Designing a minibinder against a Methanogenium SWIM zinc finger protein

The target is a SWIM zinc finger family protein from Methanogenium, and the sequence used here may be just one domain of it. Its binding site is a patch of aromatic and other nonpolar side chains, with acidic residues in the neighboring loops.

The target sequence is: MGERDAEEVIAEVCRLYGEKGEKAVRAARNGHVIQYHDFCVVIGTTDTYVVDEGFCTCGDFMYRESQCWHILAFRTAKALGMIVQRDEWYMDLL

The starting binder, a helical protein of 68 residues, is: NSRRERRKFMIRLFVKMYEKGKMSKPEFIKALRAFFKHNGKNVSEEEIKEIMKSNSFEELEEKLQELL

In silico complex, binder last:
């Protein structure tokens, strides 16, 4: 992805989602969205959560069933090509 | 079916998190219901509680995976 295209994605995410978007962009840029062999995860403030396009193991998603900032971070990192790849099984780290 | 295998891995993850104390019983039930709903399955809290009467975490995992 070109630098201009990435800046456009970041600007749109922040415009559409405000503070949630800014948090998601920071997480994506900081390498906090990580793809293991079995699962993709987002490193959150207090814990690490398993995510995909429409699901997250965090408390916010489990009780509200709406897009949490972790799902947004996953989507943002995917769009930016910033998902960190790990040659490990997340299940083995539990 | 690789999609079914991925769903089985997610069930295994939830059971392991519950076993390790990373999820309370209410959190576990809510997570399972959200997951099944995400995959087009309406599973009641009562059905999950009945399955939670299993004699082992392995049996619990197997029974939950059968609902997929």
């Amino acid at each position: 992805m070109g630098e201009r295209d990435a800046e456009e994605v970041i600007a749109e995410v922040c415009r559409l989602y405000g503070e949630k978007g800014e948090k998601a962009v920071r997480a994506a840029r900081n390498g906090h969205v990580i793809q293991y062999h079995d699962f993709c995860v987002v490193i959150g403030t207090t814990d690490t959560y398993v995510v995909d396009e429409g699901f997250c193991t965090c408390g916010d998603f489990m009780y509200r069933e709406s897009q949490c900032w972790h799902i947004l971070a996953f989507r943002t990192a995917k769009a930016l090509g910033m998902i960190v790849q790990r040659d490990e099984w997340y299940m083995d780290l539990l | 079916n690789s999609r079914r295998e991925r769903r089985k891995f997610m069930i295994r993850l939830f059971v392991k998190m519950y076993e390790k104390g990373k999820m309370s019983k209410p959190e576990f039930i809510k997570a399972l219901r959200a997951f099944f709903k995400h995959n087009g399955k309406n599973v009641s809290e009562e059905e999950i509680k009945e399955i939670m009467k299993s004699n082992s975490f392995e049996e619990l995992e197997e029974k939950l995976q059968e609902l997929l």

All structures and outcomes here are model predictions, so experiments might show different effects on binding.

At the outset, the binder's first helix lies across target residues F39, V50, F55, T57, M62, M91 and L94, while its second helix meets G54, F55, M62, Y63 and E65. Each design makes mutations in the best binder so far, the incumbent, and is judged against it.

What happens if we make F14S and K37Y together? Binder F14, in the first helix, rests against target F55, T57 and M62, and binder K37, in the second, forms a salt bridge with target E65. The design is far inferior by the score, and it cannot be placed reliably on the target. Losing either a large nonpolar side chain or a charge pair could be responsible, and this design cannot separate the two.

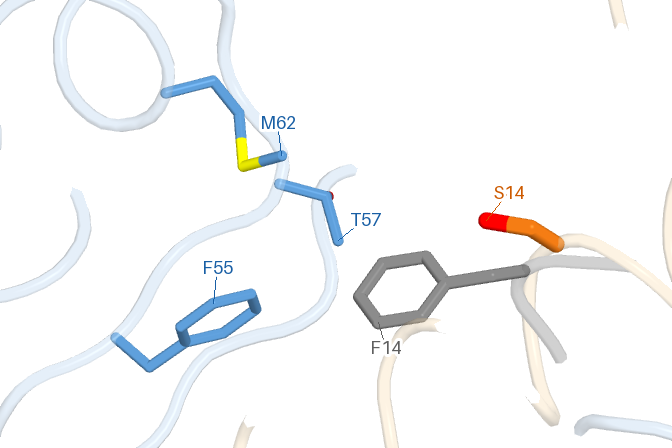
F14S is shown with target F55, T57 and M62, with the old side chain in gray, the new one in orange and target residues in blue. In every panel, a dashed line is a polar contact in that particular model; the description keeps to bonds found in a majority of the models.

How about E27S with K30Y, both in the second helix? Binder E27 has no lasting contact with the target, while K30 leans on target Y63. By the score, this pair is inferior to the incumbent. The binder's placement becomes uncertain, so we have no new contacts to read and cannot blame either mutation alone.

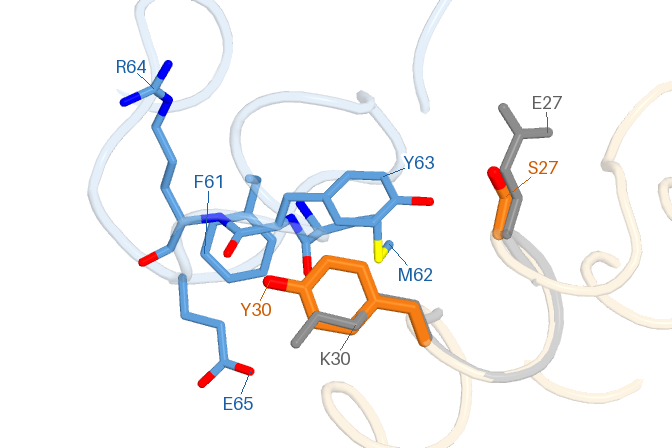
K30Y and E27S are shown with the variant laid onto the earlier design's pose, beside target F61, M62, Y63, R64 and E65.

Does Q65I matter? Binder Q65 sits in the fourth helix and does not engage the target. The score is essentially unchanged, and the starting design stays. Isoleucine makes no consistent contact either, which probably explains the indifference.

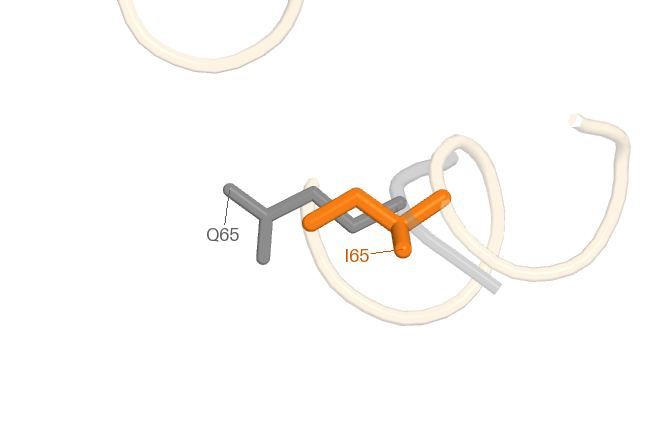
Q65I is shown with no target residue near enough to draw.

What would F14N do, putting a small amide where the binder's ring meets target F55, T57 and M62? It proves far inferior by the score, with no dependable bound arrangement. This time the mutation stands alone, so position 14 clearly matters. Asparagine is probably too short and too polar to cover the surface that phenylalanine covers.

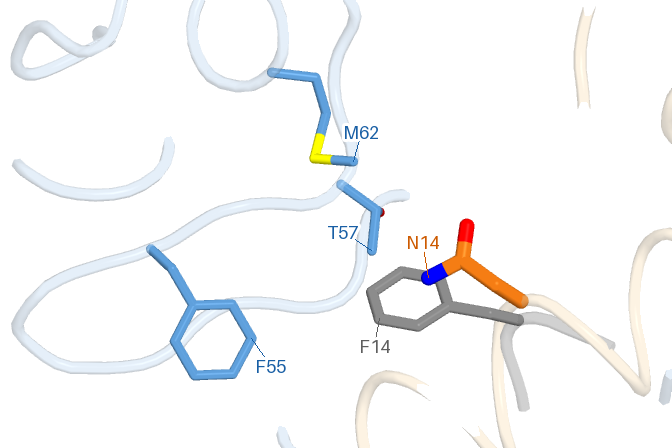
F14N is shown with target F55, T57 and M62.

Suppose we combine R12F and F35L, where binder R12 in the first helix touches target M91 and binder F35 in the second touches target F55: what follows? The score marks the design as far inferior, and its position on the target is unresolved. Leucine may be a poor substitute for a ring beside F55, or phenylalanine may be unwelcome at position 12, but neither is tested alone.

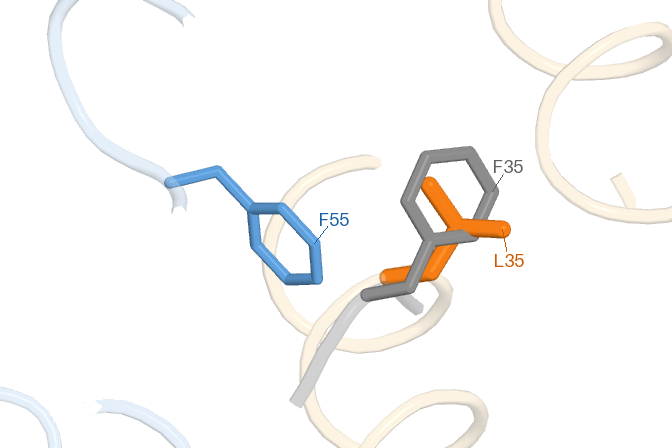
F35L is shown beside target F55, with the variant laid onto the earlier design's pose.

And what of R12P, which replaces that same arginine lying against target M91? The design is level with the incumbent by the score and is not kept. Proline only grazes M91, suggesting that the arginine's contact contributes little. Proline usually disturbs a helix, and the contacts do not explain why it is tolerated here.

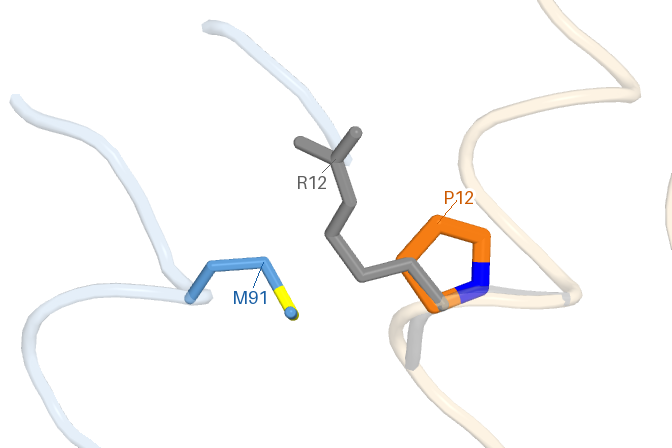
R12P is shown with target M91.

How does M10R fare, given that this methionine in the binder's first helix nestles against target F39 and V50? It is inferior by the score. Arginine trades those contacts for a salt bridge with target D52. Elsewhere, binder K20 reaches target L94, but binder K16 loses its hydrogen bond to the backbone of target M91, and binder H38 leaves target G54 and F55. The new charge pair apparently cannot repay the lost nonpolar fit.

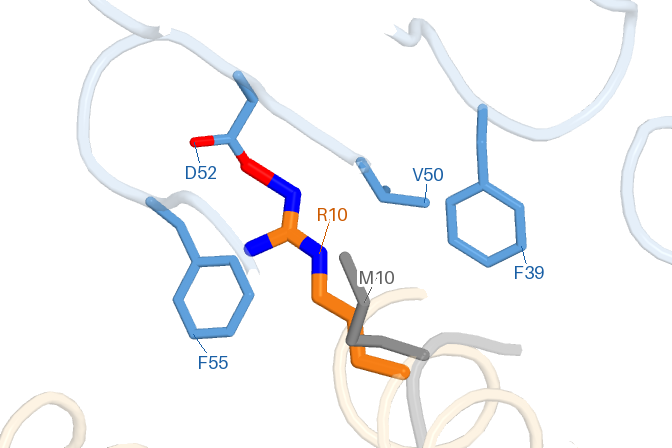
M10R is shown with target F39, V50, D52 and F55.

What do we expect from F14Y, which adds a hydroxyl to the binder ring that contacts target F55, T57 and M62? The result is far inferior by the score, and no trustworthy placement emerges. An aromatic ring is therefore not sufficient. A plausible reading is that this spot has neither room nor a hydrogen-bonding partner for the hydroxyl.

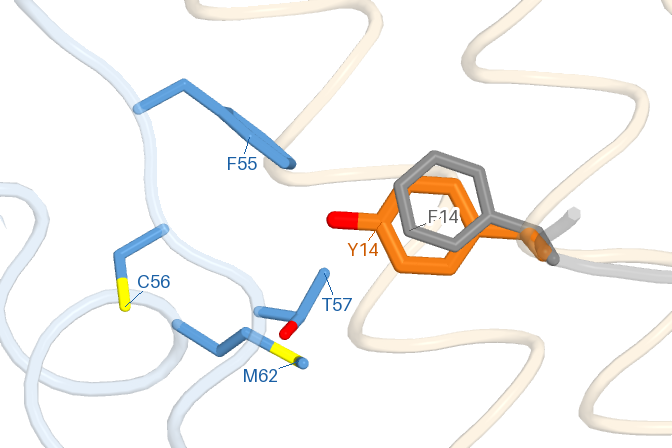
F14Y is shown with target F55, C56, T57 and M62.

What comes of E27V, at the second-helix glutamate that has no regular partner on the target? This design is inferior by the score, and its binding geometry is uncertain. Contacts offer no explanation. Both designs that remove E27 have suffered, so the glutamate may support the binder's own helix, a shape that valine and serine favor less.

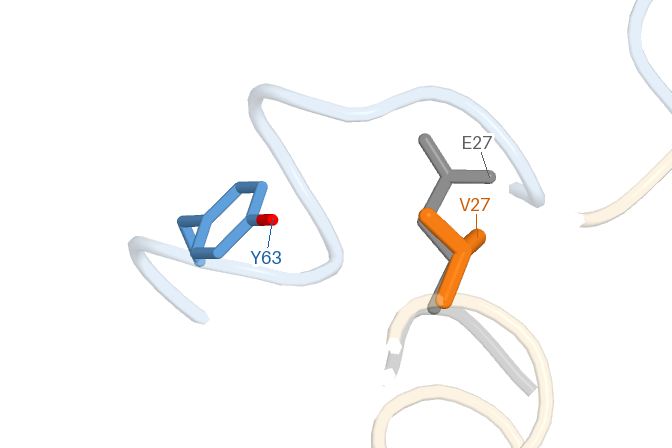
E27V is shown with target Y63.

Where does F9R take us, exchanging a first-helix ring that lies against target F39 for a long, charged side chain? The design is far superior by the score and becomes the incumbent. Arginine keeps the contact with F39, as its flat end and hydrocarbon stem are well able to do. Its positive charge may also suit the acidic surroundings, including target D38, although no salt bridge from it appears.

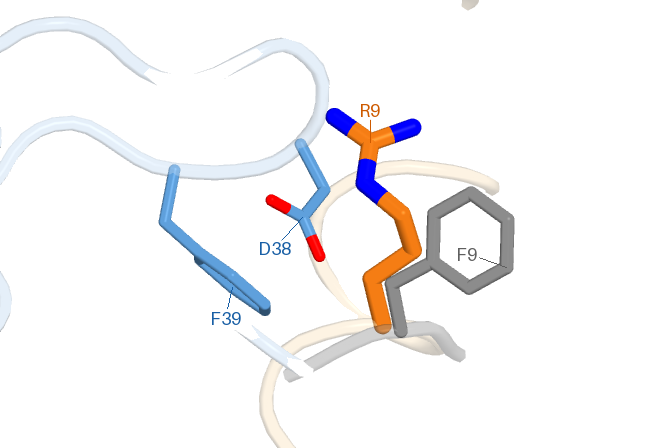
F9R is shown with target D38 and F39.

With R9 in place, what does K30W do? In this incumbent, binder K30 touches target M62. The score shows no real difference, so lysine stays. Tryptophan contacts target M62 and Y63 and forms a hydrogen bond to the M62 backbone. Binder M10 gains target F55 and binder A34 gains M62, while binder F14 loses M62. The changes may offset one another; added contacts need not mean stronger predicted binding.

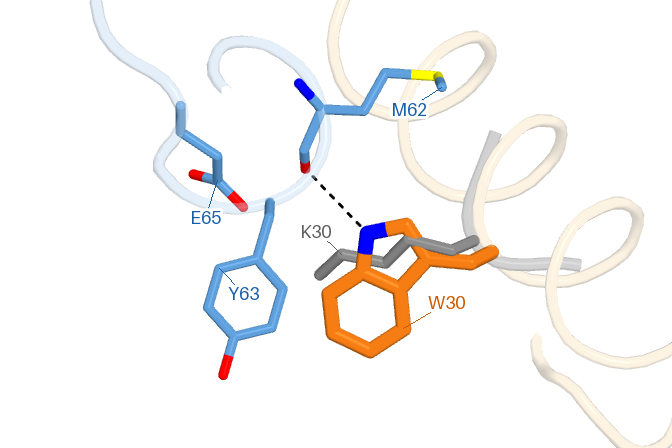
K30W is shown with target M62, Y63 and E65.

How does F14S behave alone in the binder carrying R9, where F14 still meets target F55, T57 and M62? It comes out far inferior by the score, without a credible docked position. Serine thus does harm with no help from K37Y, most likely because it leaves that largely nonpolar patch uncovered.

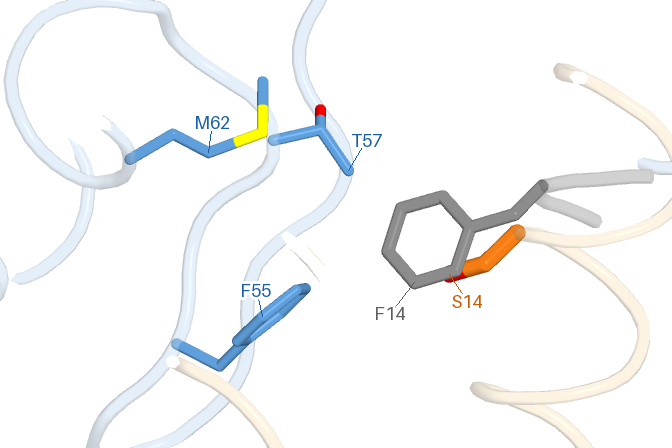
F14S is shown with target F55, T57 and M62.

What if the mutation is F35Y, adding a hydroxyl to the second-helix ring beside target F55? This design is superior by the score and takes over as incumbent. Tyrosine keeps the F55 contact, while binder R6 now lies against target D52 and E53 and forms a salt bridge with E53. Binder F14 loses touch with target M62. Position 35 probably sits at a polar edge that accepts a hydroxyl, unlike position 14, and the benefit may come partly through R6.

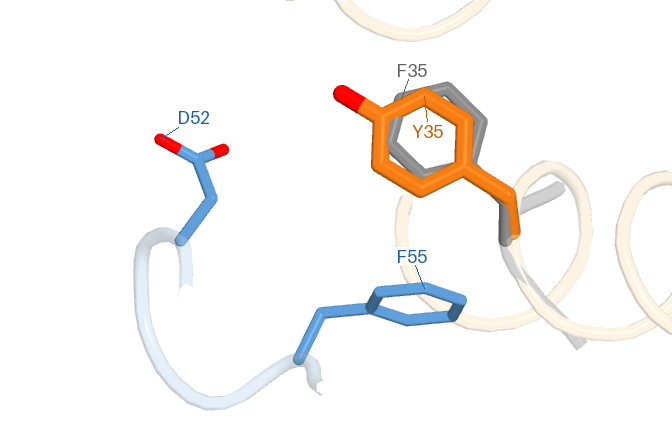
F35Y is shown with target D52 and F55.

What happens with M23W and N39K together? Binder M23 is in a loop and N39 is in the second helix, and neither holds a persistent contact with the target. The score finds the pair superior, and both are carried forward. W23 settles against target T57 and M62, and K39 forms a salt bridge with target E53. Binder R7 also pairs with E53, binder M17 meets target L94, and binder K16 regains its hydrogen bond to the backbone of target M91. Wider nonpolar coverage and better charge matching are both plausible causes, and we cannot divide the credit.

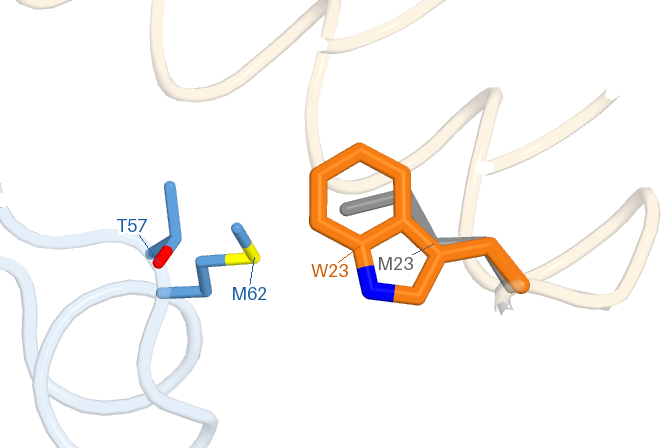
M23W is shown with target T57 and M62.

What is the effect of R3N, at an arginine early in the binder's first helix that now has a salt bridge with target E53? The design roughly ties by the score, leaving the incumbent in place. Asparagine only brushes E53. Binder R6, R7 and K39 also pair with that glutamate, so the bridge from R3 is probably dispensable.

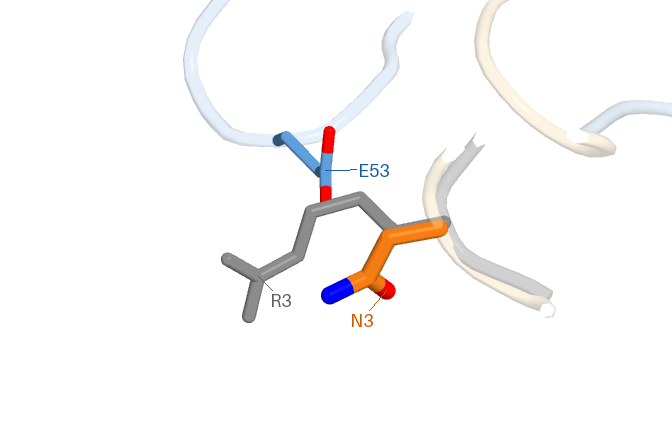
R3N is shown with target E53.

And how does R9Y compare, placing tyrosine where the binder's arginine lies against target F39? It is far inferior by the score. Tyrosine touches target D38, F39 and W89, and binder N1 gains a hydrogen bond to the backbone of target H37. However, binder R3 loses its salt bridge with target E53, and binder R6 no longer lies snugly against target D52 and E53. Since arginine outperforms both phenylalanine and tyrosine here, its charge or flexibility seems to matter more than added aromatic contact.

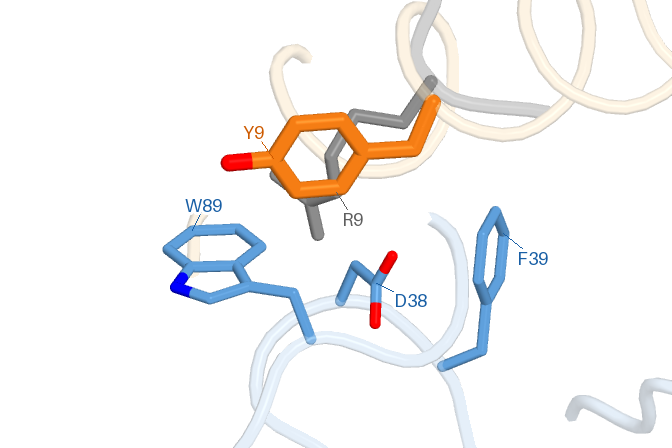
R9Y is shown with target D38, F39 and W89.

The best design overall carries F9R, M23W, F35Y and N39K. It is far superior to the start by the score, and its interface is predicted with confidence.

Its sequence is: NSRRERRKRMIRLFVKMYEKGKWSKPEFIKALRAYFKHKGKNVSEEEIKEIMKSNSFEELEEKLQELL

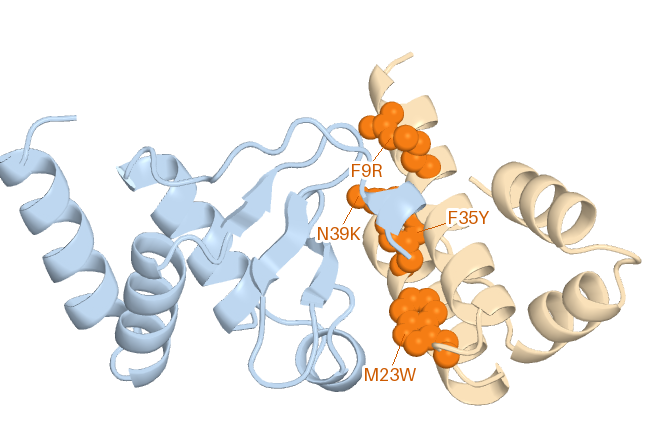
The whole final complex is shown with the target in pale blue, the binder in pale orange and the side chains that differ from the start as orange spheres.

So what does this target want from a binder? The predictions favor a closely fitted nonpolar center. Binder position 14 calls for phenylalanine against target F55 and T57, and methionine is preferred to arginine at position 10, against target F39 and V50. Binder L13 shares that surface, though it is never varied. Around this center, they favor arginine at binder position 9 beside target F39 and tyrosine at 35 beside target F55. Tryptophan at 23, over target T57 and M62, and lysine at 39, facing target E53, are favored as a pair.

Positive side chains appear to suit the acidic rim at target D52, E53 and E65, provided they do not displace the nonpolar center. The predictions argue against serine, asparagine or tyrosine at binder position 14, against phenylalanine or tyrosine at 9, and against assuming that E27 is free to change because it lacks a target partner. Binder positions 3, 12, 30 and 65 each tolerate the single mutation tried there, with no gain in predicted binding.